Researcher: How does a helical minibinder cover a sheet of greasy and aromatic side chains while also satisfying the charged and polar loops around it? That is the problem posed by this site on a cytoplasmic protein from Ignavibacteria.

The target sequence is: MCGKTVHAQDAAKVAPDKVKVLFDNDKVRVLDFKFKPGEKTGMHSHPEYILYVLNGGTSKTTLSNGKTSEMTTKAGEVRWNEAVTHDNENIGKTEIHALVIELKTPTKK

The starting binder is: GSAEREEFRREIREFEEMLEEAQAALNASEEEDSRELRRFKRLIDIGYEILEIFRRAAEASDEEIRVARRIARVFFSAFRRMLRRFRRRRGQ

The predicted pose of the binder on its target:
């Protein structure tokens, strides 16, 4: 039996030691992500978001379906990402530090 | 103090000017609706939300301004780079 609903988990609640909420309103939430070599964020969800890299590194991303990928980033890099549920592991040698700018979806009526 | 507040206000005005230029470029564009164009529109809109937050923060106490300005500089830098990236992709 597969679950009918992937339980969305808030990054700030899953990894409070690695994630700070810088601000949060009805249109955007900005998270400060910081994690050291060998650390994992834990499975968490984002809506569509913009990633801005403050200090780069190499991460291994595991999706909710178990698929993995690796990404190496550099300071100043920006990426526009689709909504995702994933776990991130720092597999490099530097502390990864990035802003995640979550683009909130208006509530449908 | 007051010198830091005035610098912060200047930085906020510079950011607003950058958003105005990006909006003008968008308004002058005859491009077809695309994912990249929609993302550019959204980036500008988010920029204005952030601008409002920092405009209000510039009127806080001197200590609060020091912290807010440090955070604002990171955001302004990030948005400037993102806007340049979208404009460069569009041949601007």

Modeller: All structures and binding outcomes here come from computation, not measurement. Initially, the binder's helix 3 lies on the target's strands, while helix 2 reaches both the strands and the charged loops.

Researcher: What happens with arginine 42 to lysine, isoleucine 53 to phenylalanine and alanine 78 to glutamate?

Modeller: Predicted affinity decreases. Originally, these positions meet the target's Glu48, Phe23 and Tyr52, respectively. The variant cannot be placed reliably, so a penalty for burying glutamate is only a guess.

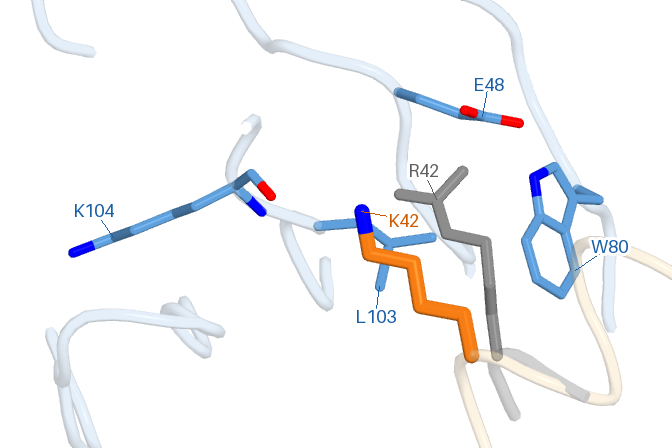
Arginine 42 to lysine on the earlier pose, with the old side chain gray, the new orange, and target Glu48, Trp80 and Leu103 blue. These views use one predicted model apiece and draw its polar contacts as dashes; the text follows the consensus of the predictions, so the two can differ.

Researcher: And arginine 42 to glutamate, arginine 81 to glycine and arginine 85 to lysine?

Modeller: This is also predicted to bind worse than the start. Its pose is uncertain, but glutamate could repel target Glu48, and glycine could loosen helix 3 where it meets target Gly76.

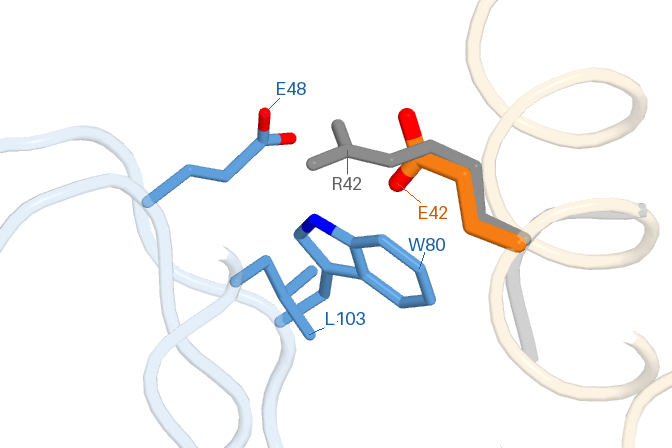
Arginine 42 to glutamate on the earlier pose, near target Glu48, Trp80 and Leu103.

Researcher: What about alanine 58 to valine, serine 77 to alanine and alanine 78 to valine?

Modeller: Predicted affinity increases greatly, and all three carry forward. On helix 3, Ala77 rests against target Tyr52, which serine only grazes. Binder Val78 reaches beyond Tyr52 to target Ile50 and Ile101, while position 58 makes no lasting contact. Fuller hydrophobic packing probably helps, though no replacement is isolated.

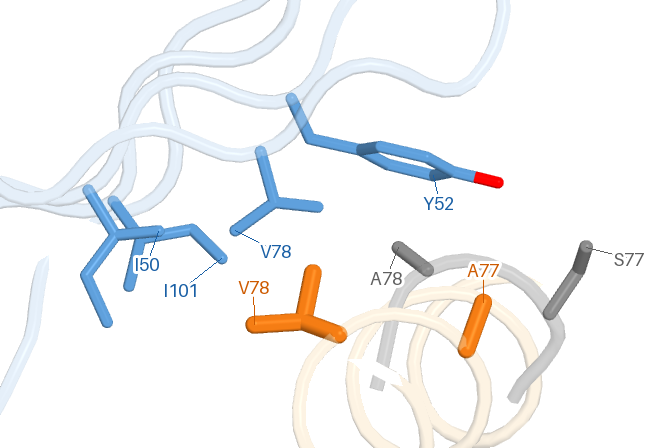
Alanine 78 to valine and serine 77 to alanine, with target Ile50, Tyr52 and Ile101.

Researcher: From there, what of glutamate 49 to lysine, valine 78 to tyrosine and arginine 85 to proline?

Modeller: The modelled interaction gets much weaker, with no dependable pose. Lysine might repel target Lys27, tyrosine might crowd the space valine fills, and proline might distort helix 3.

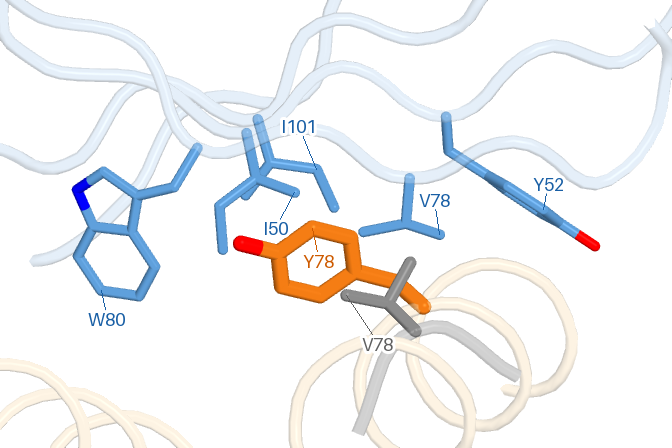
Valine 78 to tyrosine on the earlier pose, among target Ile50, Tyr52 and Ile101.

Researcher: How do arginine 35 to glutamate, arginine 39 to tyrosine and arginine 85 to leucine fare?

Modeller: Predicted affinity decreases sharply. In the best design so far, Arg35 and Arg39 pair with target Glu82, and Arg85 hydrogen-bonds to the backbone of target Val78. The new arrangement is unclear, but these replacements cannot supply the same chemistry.

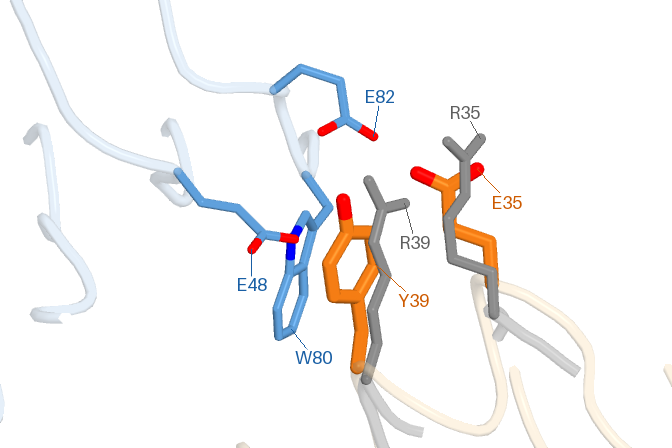
Arginine 39 to tyrosine and arginine 35 to glutamate on the earlier pose, beside target Glu48, Trp80 and Glu82.

Researcher: And arginine 39 to lysine alone?

Modeller: It is predicted to bind far worse. From helix 2, arginine bridges target Glu48 and Glu82 and lies against Trp80. Lysine keeps only Glu82, and some helix 3 packing disappears too. Arginine's broad, flat guanidinium group apparently offers more than charge.

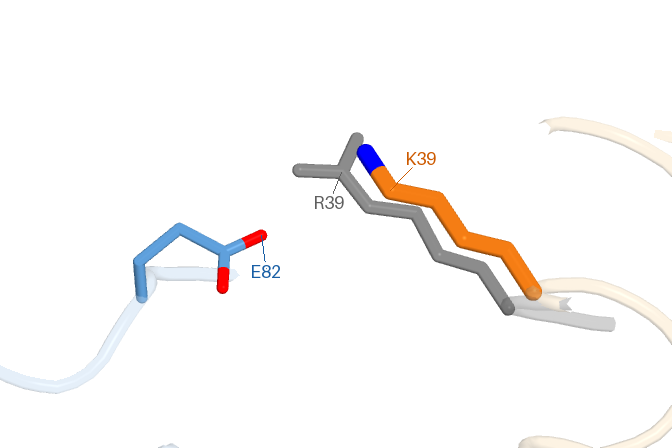
Arginine 39 to lysine beside target Glu82, with the old binder laid onto the new pose.

Researcher: What does isoleucine 53 to glutamate do?

Modeller: The modelled interaction gets stronger, making this the best design so far. This helix 2 position trades packing against target Phe23 for a hydrogen bond to Asn25, a loop residue that plausibly favors a polar partner. Binder Phe75 picks up Phe23, and binder Arg81 gains a hydrogen bond to target Tyr52, although a few other contacts go.

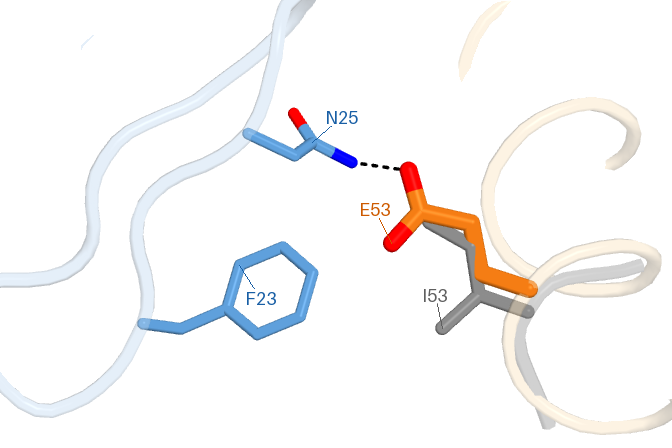
Isoleucine 53 to glutamate, with target Phe23 and Asn25.

Researcher: With Glu53 kept, what about valine 74 to leucine?

Modeller: Predicted affinity decreases. Both side chains touch target Leu99 from helix 3, and contacts are even added elsewhere, so the contacts don't explain this result.

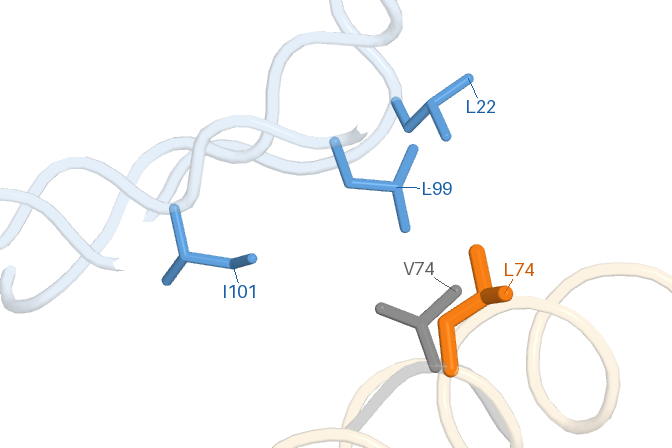
Valine 74 to leucine, near target Leu22, Leu99 and Ile101.

Researcher: And arginine 81 to lysine?

Modeller: Predicted affinity is about the same, so arginine stays. Lysine still lies along target Tyr52, Gly76 and Val78 and hydrogen-bonds to the Gly76 backbone. The lost hydrogen bond to Tyr52 seems dispensable.

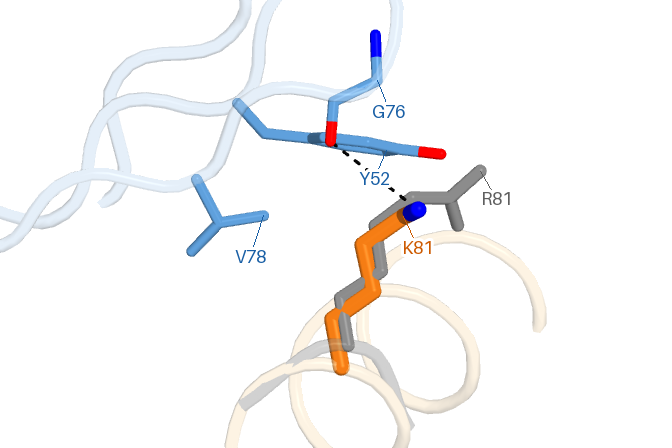
Arginine 81 to lysine, with target Tyr52, Gly76 and Val78.

Researcher: What comes of the trial combining alanine 3 to arginine, isoleucine 71 to leucine and arginine 85 to leucine?

Modeller: The modelled interaction gets weaker. Position 3, on helix 1, has no stable target contact either way. Leu71 keeps target Phe23 but loses Leu22, and Leu85 cannot hydrogen-bond to the backbone of target Val78. Either loss could contribute.

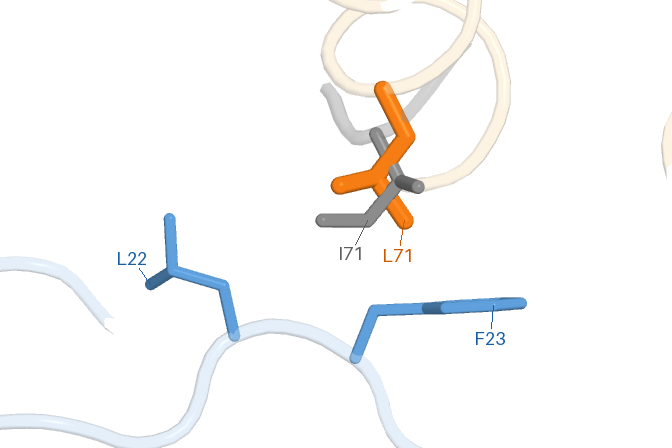
Isoleucine 71 to leucine, beside target Leu22 and Phe23.

Researcher: Suppose isoleucine 71 to leucine comes with arginine 70 to phenylalanine and arginine 81 to histidine?

Modeller: That is predicted to bind about equally well, and is not kept. Phe70 newly reaches target Leu22, Leu54 and Leu99, and Leu71 adds target Val30. His81 loses arginine's hydrogen bonds and touches only target Val78. Gains and losses may cancel.

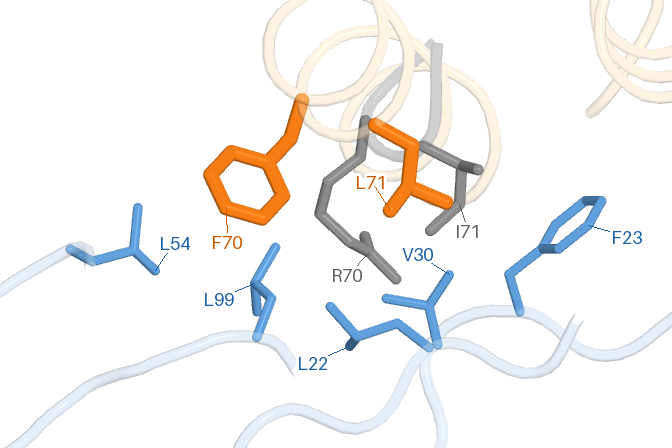
Isoleucine 71 to leucine and arginine 70 to phenylalanine, with target Leu22, Phe23, Val30, Leu54 and Leu99.

Researcher: How about methionine 82 to tyrosine?

Modeller: Predicted affinity decreases. Tyrosine retains target Val78 and Trp80 and adds a hydrogen bond to the Trp80 backbone. However, neighboring helix 3 contacts shift, with binder Phe75 leaving target Phe23 and binder Val78 leaving target Ile101. A rigid ring may fit less easily than flexible methionine.

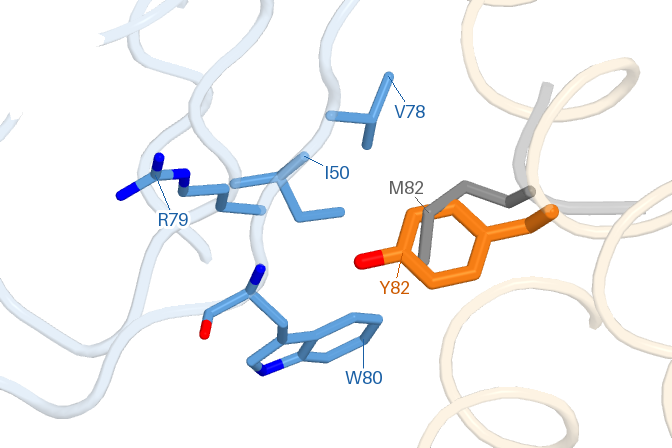
Methionine 82 to tyrosine, near target Ile50, Val78 and Trp80.

Researcher: And glutamate 49 to aspartate?

Modeller: The modelled interaction is essentially unchanged, and glutamate remains. Either acid touches target Lys27 from helix 2, suggesting some freedom in length.

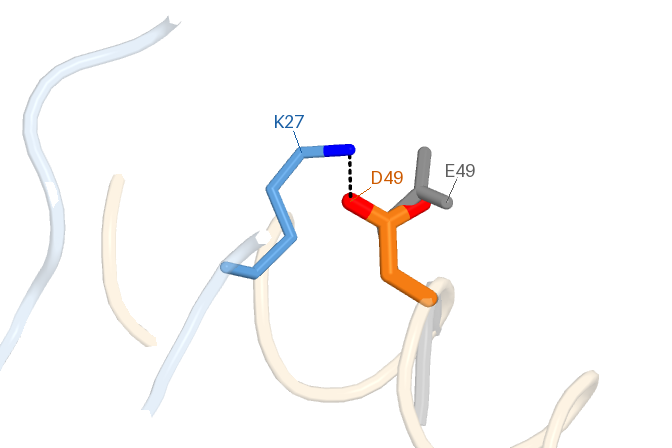
Glutamate 49 to aspartate, beside target Lys27.

Researcher: What happens with valine 74 to serine?

Modeller: The variant is predicted to bind much worse. Serine touches target Tyr52 instead of Leu99, and binder Phe75 loses target Phe23 and Val28. A small polar group probably covers this greasy patch poorly.

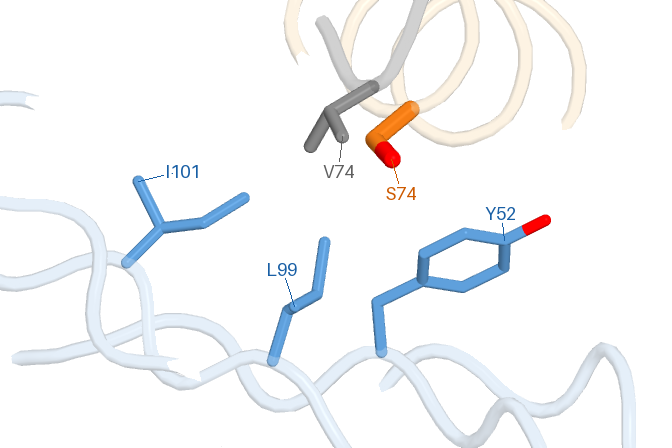
Valine 74 to serine, with target Tyr52, Leu99 and Ile101.

Researcher: And glutamate 53 to glutamine?

Modeller: Predicted affinity holds roughly steady, so glutamate is retained. Glutamine keeps the hydrogen bond to target Asn25 and also touches Phe23. Hydrogen bonding therefore seems to matter more here than negative charge.

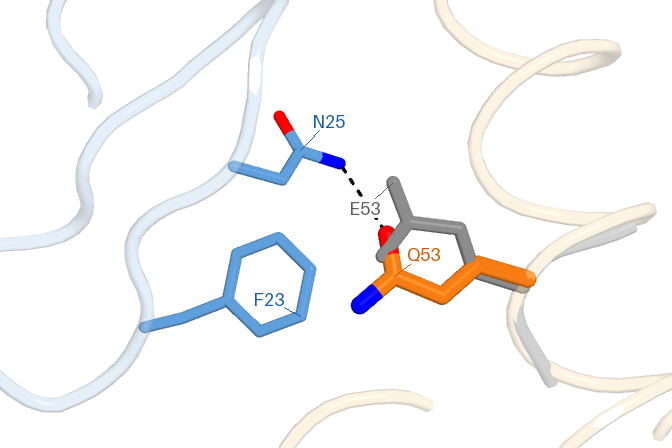
Glutamate 53 to glutamine, near target Phe23 and Asn25.

Researcher: What about valine 74 to glutamine?

Modeller: The modelled interaction gets far weaker. Contact with target Leu99 persists, so the cost may lie in burying a polar amide. Together with leucine and serine, this suggests that the position needs something both compact and nonpolar.

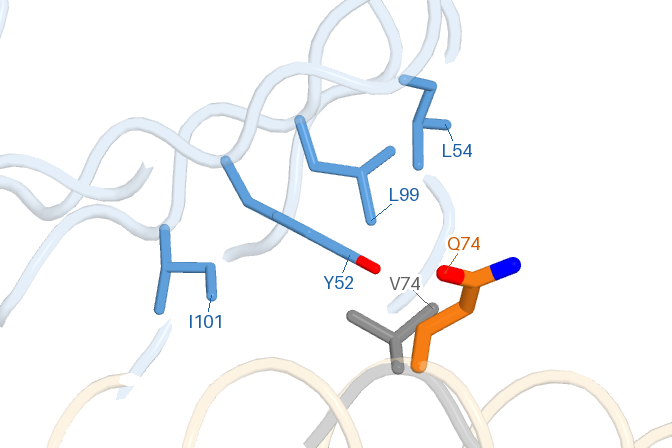
Valine 74 to glutamine, among target Tyr52, Leu54, Leu99 and Ile101.

Researcher: And leucine 43 to phenylalanine?

Modeller: It is predicted to bind worse. This helix 2 residue keeps target Trp80 and adds Ile50, so no lost contact accounts for the decline.

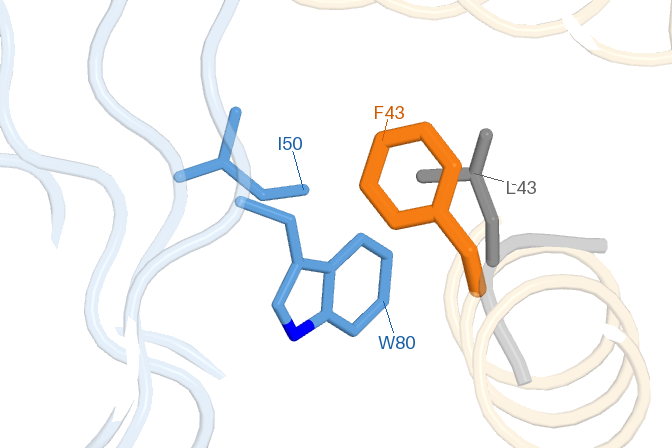
Leucine 43 to phenylalanine, with target Ile50 and Trp80.

Researcher: Which design is best overall?

Modeller: The one carrying isoleucine 53 to glutamate, alanine 58 to valine, serine 77 to alanine and alanine 78 to valine. It is predicted to bind far better than the start, and its interface is modelled with confidence.

Its sequence is: GSAEREEFRREIREFEEMLEEAQAALNASEEEDSRELRRFKRLIDIGYEILEEFRRAVEASDEEIRVARRIARVFFAVFRRMLRRFRRRRGQ

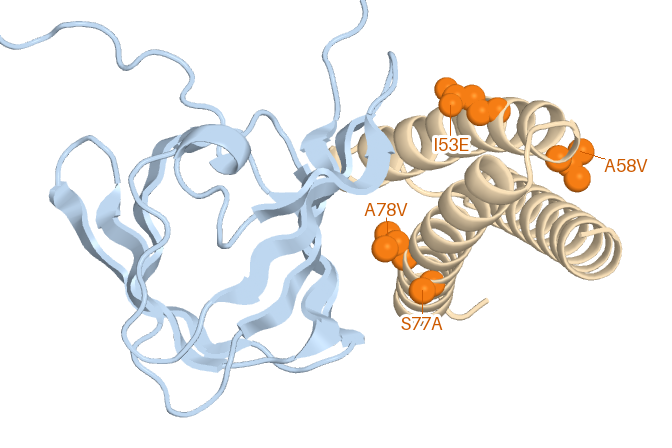
The final complex, with the target pale blue, the binder pale orange and side chains that differ from the start as orange spheres.

Researcher: So what does this target want from a binder?

Modeller: Over the strands, the predictions favor a nonpolar helix face. Compact binder residues Val74, Ala77 and Val78 cover target Leu99, Tyr52 and Ile101. On one side, binder Ile71 and Phe75 meet target Phe23, and on the other, binder Leu43 and Met82 meet target Trp80.

Around that patch, they favor arginine at binder position 39, joined by Arg35 and Arg42 against the target's acidic Glu48 and Glu82. Position 53 suits a hydrogen-bond partner for target Asn25, and position 49 accepts either acid. Arginine or lysine at 81, along with Arg85, reaches the target's backbone.

They disfavor lysine at 39, polar side chains at 74, and the bulkier replacements at 43, 74 and 82, even when those add contacts.